The binder covers an exposed strand and a neighbouring, partly hydrophobic helix on a DUF5615 family PIN-like protein from Bacteroidota. It is a 93-residue minibinder that pairs its own strand with the target's and rests its first and third helices against the surface alongside.

Target sequence: MKILFDQNISFRLVNRVKDIFPLAHQVREVGIENFSDREIWLYAQKENYIIVTFDSDFYDFSVIWGQPPKIILIKSFNQTSDNIEGLLRKHLKTIHAFSEDEELACLEIIDRASKK

Starting binder: NLKRIPKIRAYRFKGLNPKEIVEAKMQHLIEYIEEILEEIDDPEAARRLDRVYRRARREAKARNFTEDQKEEIRLFFKGVRKEIEAIAEEFRQ

The predicted pose of the binder on its target:
Amino acid sequence: MKILFDQNISFRLVNRVKDIFPLAHQVREVGIENFSDREIWLYAQKENYIIVTFDSDFYDFSVIWGQPPKIILIKSFNQTSDNIEGLLRKHLKTIHAFSEDEELACLEIIDRASKK
Amino acid sequence: NLKRIPKIRAYRFKGLNPKEIVEAKMQHLIEYIEEILEEIDDPEAARRLDRVYRRARREAKARNFTEDQKEEIRLFFKGVRKEIEAIAEEFRQ
Repeated sequence: MKILFDQNISFRLVNRVKDIFPLAHQVREVGIENFSDREIWLYAQKENYIIVTFDSDFYDFSVIWGQPPKIILIKSFNQTSDNIEGLLRKHLKTIHAFSEDEELACLEIIDRASKK
Repeated sequence: NLKRIPKIRAYRFKGLNPKEIVEAKMQHLIEYIEEILEEIDDPEAARRLDRVYRRARREAKARNFTEDQKEEIRLFFKGVRKEIEAIAEEFRQ
């Protein structure tokens, strides 16, 4: 599967997950860092990417227009590269099943602090 | 009392008409407000956010969006979310 990370997701993370997502790129790597969210969505549709993002605008596009592209929305208060890598590795089987499902449009991965 | 928030959600979003899109967006707003209120434990914040939610529901219904107005639905809810974010910021200061 081809993963497109939005530009708020660091290059460090992208490089560290190449073992599980060898075709992964970040928006700056494909030269679309100045695109609007809608333009990024359309690019991913054309180029057969799954978008991984923190931005709920992509959830909105998925609600309205469906897939392709598929969207993985990460909802976490801890957006450090270590934490996000851990989430992706923890849910890797689910992400693969999602990528292969012909009907699923959006996957939310939710990481909440229970308390202080 | 408080529902456990799932760690994974998956959505099909296939063939939704405008009313179903509005319903999905309203549900997503509830979840966002609940996240804010876990952080901001203030009854006044809860009251103001509830008021925004109720107004958004009433306005979305009154607009009676059609199939060719799906982008208008997105823009409407983007505005509501910005209003919710602004309220949250007032209480974080």

All structures and effects of sequence changes here are computed predictions, not measurements. Each variant is made from, and compared with, the incumbent, the best design so far. Residues belong to the binder unless identified as the target's.

## R9Q and E31F

On the strand, R9 forms a salt bridge with target E108 and touches target I110, while E31, on the first helix, lies near that same acid. Should the R9Q, E31F variant bind worse than the starting design?

Prediction: Yes, it should bind worse, and the starting design stays. Q9 keeps only the backbone hydrogen bond, and F31 just grazes target K75. Losing the salt bridge may outweigh any relief from charge repulsion.

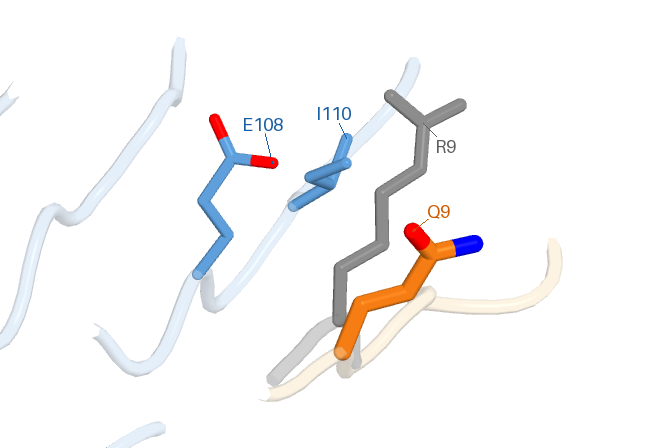
R9Q beside target E108 and I110, with the old side chain gray, the new one orange and target residues blue. In every panel, a dashed line is a polar contact in that particular model; only those that persist from model to model count as bonds in the text.

## P6L and E35D

Strand residue P6 brushes target I110, and E35, on the first helix, forms salt bridges with target K75 and R112. What happens to affinity with P6L and E35D?

Prediction: Modelled affinity rises, and both replacements carry forward. L6 lies against target K90 and D111, D35 keeps only the bridge to target R112, and R4 gains a hydrogen bond to target N83. Leucine generally suits strands better than proline, but either replacement could be responsible.

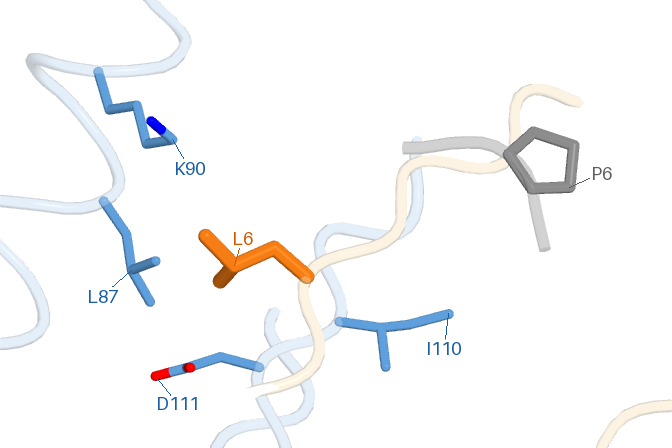
P6L near target L87, K90, I110 and D111, with the old binder overlaid on the new pose.

## R4N and D35E

Strand residue R4 hydrogen-bonds to target N83 and pairs with target D111, while D35 pairs with target R112. How does the R4N, D35E variant bind compared with the incumbent?

Prediction: It is expected to bind more weakly and is dropped. E35 regains target K75, but N4 only skims target R112 and A113. The loss of arginine's two polar links is one plausible cause.

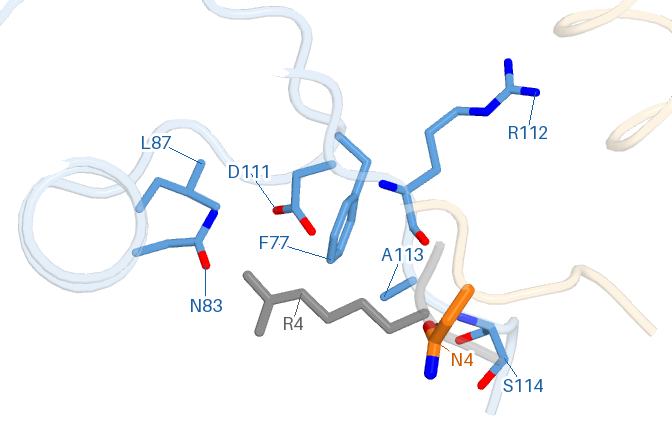
R4N among target N83, D111, R112 and A113.

## G15N

G15 sits in a loop without lasting target contact. Should the G15N variant bind worse than the incumbent?

Prediction: No, it should bind better, and G15N is kept. N15 makes no steady contact either. H28 now leans on target E108, but the contacts offer no clear explanation.

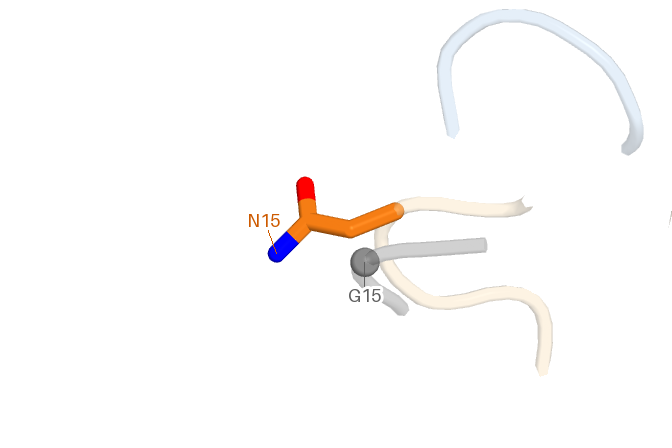
G15N, with no target residue near enough to draw.

## F13L and E39W

Loop residue F13 nestles among target Y59, S62, V63 and A105. On the first helix, E39 touches target R112 and A113 and shares a backbone hydrogen bond with target K115. What do F13L and E39W do to affinity?

Prediction: Computed affinity falls, so neither is kept. L13 reaches the same four residues, while W39 merely rests on target K115. A poorer fit at 13 or the lost contacts at 39 could account for it.

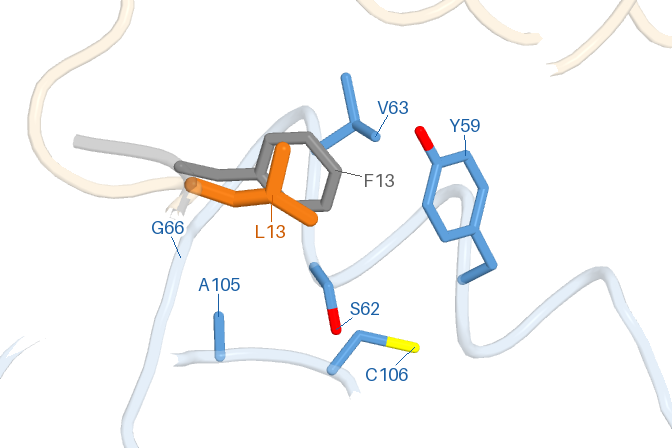
F13L against target Y59, S62, V63 and A105.

## Y32I

Y32, on the first helix, lightly touches target R112. How does the Y32I variant compare with the incumbent?

Prediction: It should bind more tightly and becomes the incumbent. I32 only grazes target K75, but salt bridges appear from R9 to target E108 and from E38 to target R112. Removing the bulky ring may let these groups settle together.

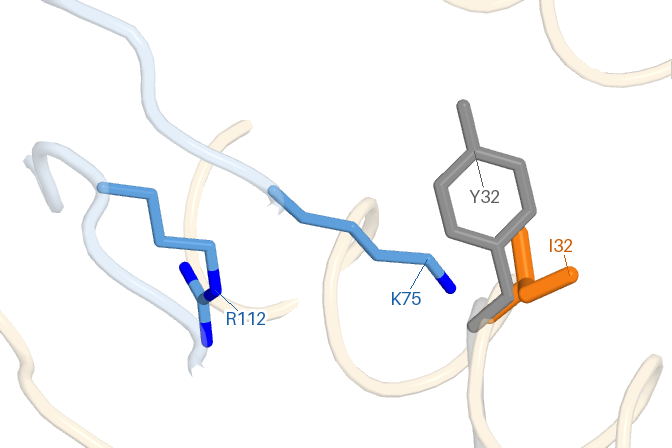
Y32I near target K75 and R112.

## F13Y

F13 still occupies the patch formed by target Y59, S62, V63 and A105. Is the F13Y variant likely to bind worse?

Prediction: Yes, weaker binding is predicted, and F13 stays. Y13 keeps those neighbours and adds a hydrogen bond to target Y59. That bond may not repay the cost of taking a hydroxyl out of water.

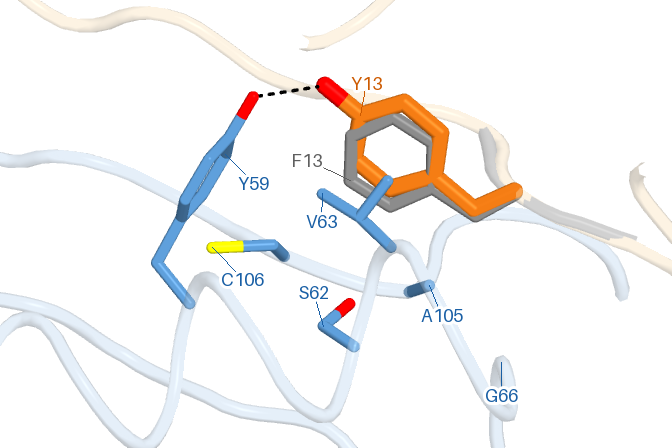
F13Y against target Y59, S62, V63 and A105.

## L16V and R74Y

Loop residue L16 skims target V63. R74, on the third helix, forms a salt bridge with target D57 and lies across target D60, F61 and I64. What happens to affinity with L16V and R74Y?

Prediction: Predicted affinity falls sharply, and both are discarded. V16 has no steady contact, while Y74 keeps the packing and hydrogen-bonds to target D57. Removing a positive charge beside two aspartates is the likeliest cause, though L16V may contribute.

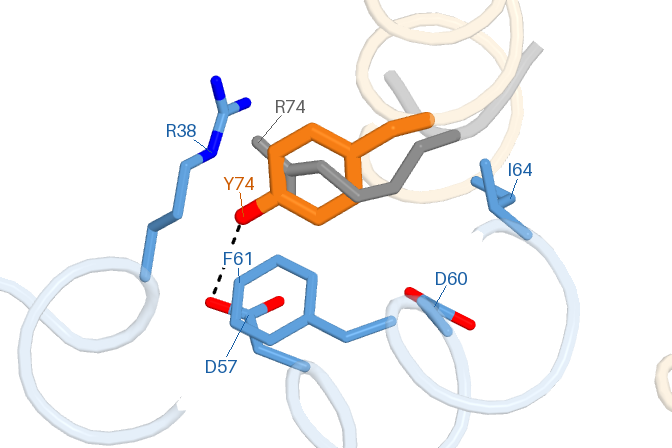
R74Y beside target D57, D60, F61 and I64.

## A10K and K25F

Strand residue A10 touches target L104. K25, on the first helix, pairs with target D60 and touches target V63. How does the A10K, K25F variant bind relative to the incumbent?

Prediction: Tighter binding is expected, and both replacements carry forward. K10 reaches target L104 and L107, and F25 spreads over target Y59, D60 and V63. Broader nonpolar contact at either site may more than offset the lost salt bridge.

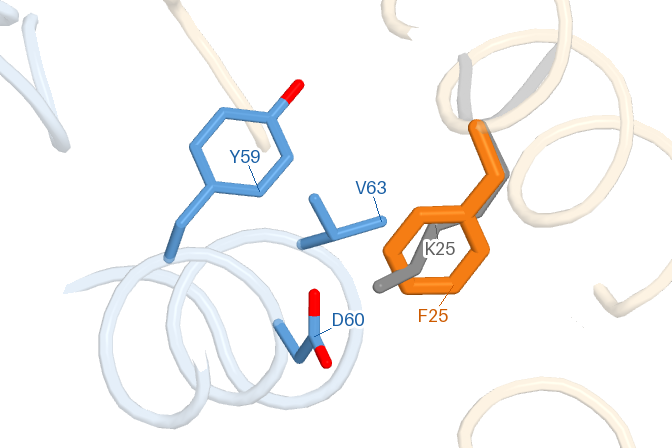
K25F against target Y59, D60 and V63.

## Y11F

Strand residue Y11 contacts target Y59, C106 and E108, hydrogen-bonding to the last. Should the Y11F variant bind worse?

Prediction: No, it should bind about equally, and Y11 stays. F11 loses that bond but keeps the packing and the backbone bonds to target A105 and C106, so the hydroxyl appears dispensable.

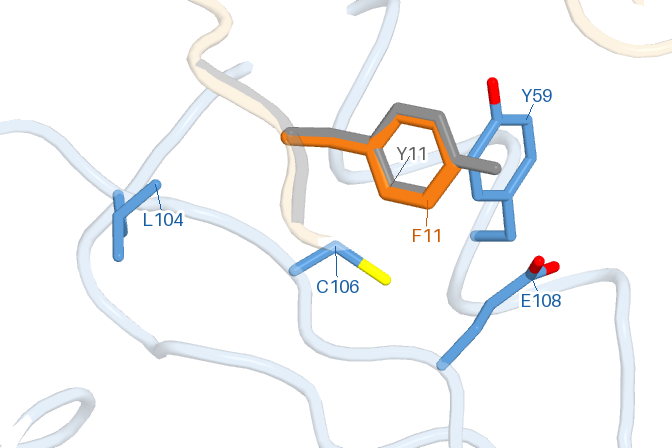
Y11F among target Y59, L104, C106 and E108.

## I5L

Strand residue I5 shares a backbone hydrogen bond with target R112. What does I5L do to affinity?

Prediction: Modelled affinity holds steady, and I5 remains. L5 keeps the bond and adds contact with target R112 and S114, apparently to little benefit.

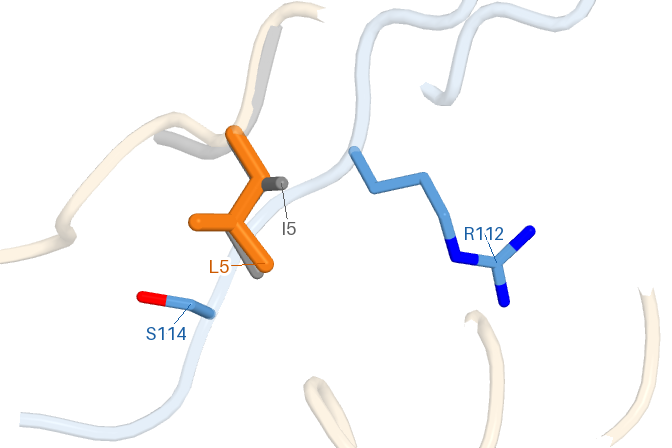
I5L beside target R112 and S114.

## K3R

K3, early in the strand, touches target S114 and bonds to its backbone. How does the K3R variant compare?

Prediction: It should bind much like the incumbent, which stays. R3 shifts its packing to target K116 but preserves the backbone bond, probably the more important link.

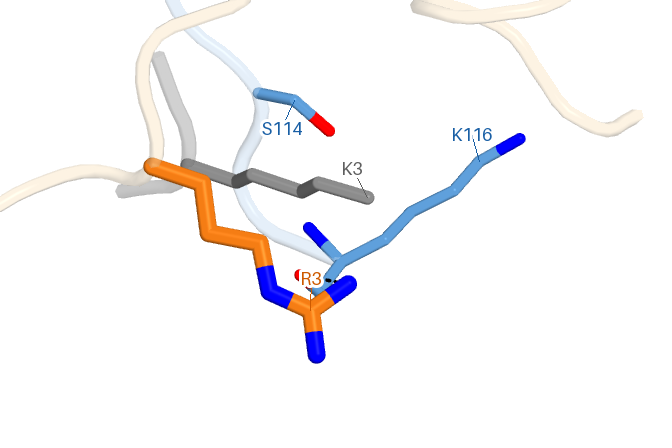
K3R near target S114 and K116.

## R51E

R51, on the second helix, has no persistent target contact. Would the R51E variant bind worse?

Prediction: No, similar binding is expected, and R51 stays. E51 also makes no steady contact, which probably explains why the charge reversal is tolerated.

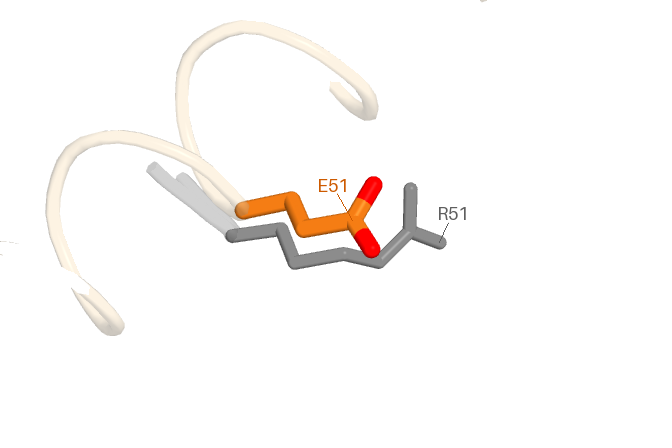
R51E, with no target residue close enough to show.

## F25K and D35E

F25 covers target Y59, D60 and V63, and D35 rests on target R112. What happens to affinity when F25K and D35E restore the starting residues?

Prediction: Computed affinity drops steeply, and the incumbent stands. Salt bridges to target D60 and K75 return, but position 25 leaves target Y59, and H28 loses contacts with target K75 and E108. The ring, the shorter acid or both seem worth more than those bridges.

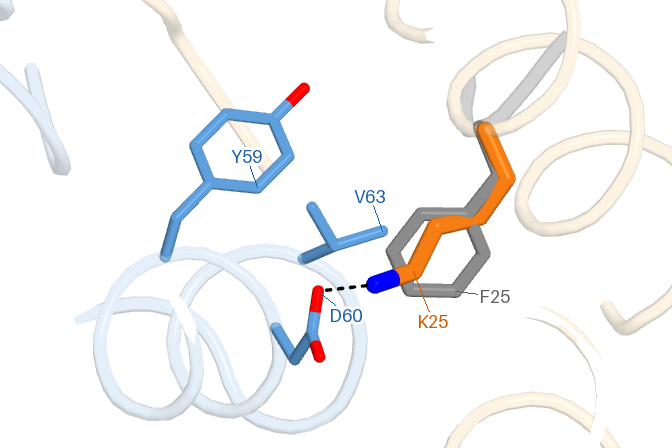
F25K against target Y59, D60 and V63.

## K3L and L6N

K3 contacts target S114, and L6 lies against target K90 and D111. How does the K3L, L6N variant bind?

Prediction: It should roughly match the incumbent and is not kept. L3 retains the backbone bond, while N6 makes only glancing contacts. Leucine's packing at position 6 therefore seems inessential.

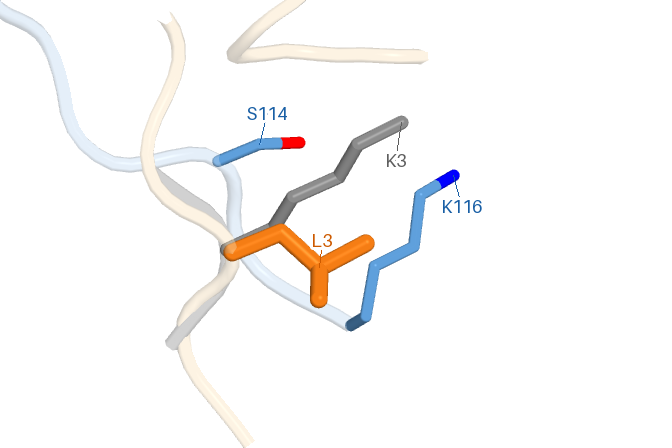
K3L near target S114 and K116.

## I8T and R12H

Strand residue I8 touches target H91 and I109, and loop residue R12 forms salt bridges with target D101 and E103. Should the I8T, R12H variant bind worse?

Prediction: No, predicted binding is about the same, and the incumbent stays. T8 keeps both neighbours and adds target L107, while H12 hydrogen-bonds to target E103. The lost bridges may matter little, or the new contacts may compensate.

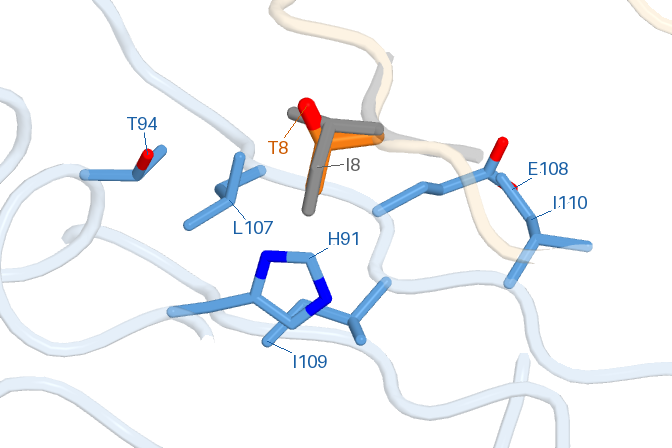
I8T among target H91, L107 and I109.

## I8Y

I8 still sits against target H91 and I109. What happens to affinity with I8Y?

Prediction: Expected affinity is essentially unchanged, and I8 remains. Y8 contacts target T94, L107 and I109, suggesting a site that accepts varied side chains.

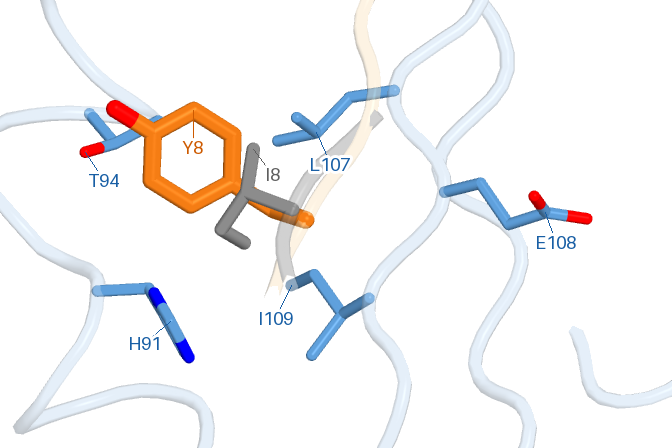
I8Y among target H91, T94, L107 and I109.

## Which design comes out best?

The last incumbent carries P6L, A10K, G15N, K25F, Y32I and E35D, and is predicted to bind far better than the start, with a confidently modelled interface.

Final binder: NLKRILKIRKYRFKNLNPKEIVEAFMQHLIEIIEDILEEIDDPEAARRLDRVYRRARREAKARNFTEDQKEEIRLFFKGVRKEIEAIAEEFRQ

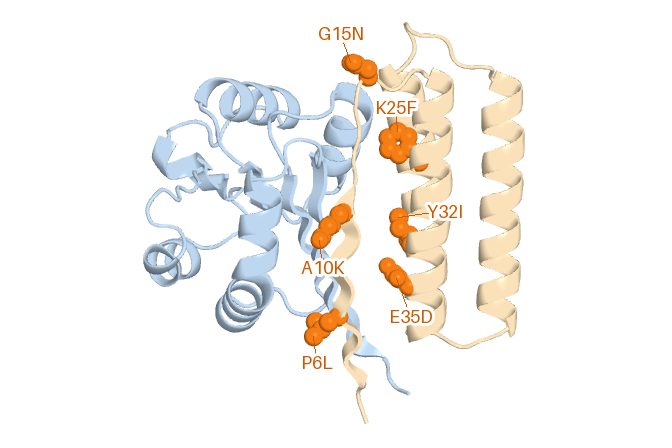
The final complex, with the target pale blue, the binder pale orange and side chains that differ from the start as orange spheres.

## What does this target want from a binder?

The predictions favor backbone pairing of binder positions 3, 5, 7, 9 and 11 along target A105 to S114. Side chains at 3, 5, 6 and 8 tolerate the changes tried, and either tyrosine or phenylalanine serves at 11. Around target Y59 and V63, the favored designs place phenylalanine at 13 and 25. They meet target D111, E108 and D57 with R4, R9 and R74, and target R112 with the short acid D35. Evidence for 4, 9, 25, 35 and 74 comes only from paired replacements, whereas N15 and I32 each help alone despite little direct contact.

The predictions argue against tyrosine at 13, against giving up those three arginines, and against trading aromatic packing for extra salt bridges.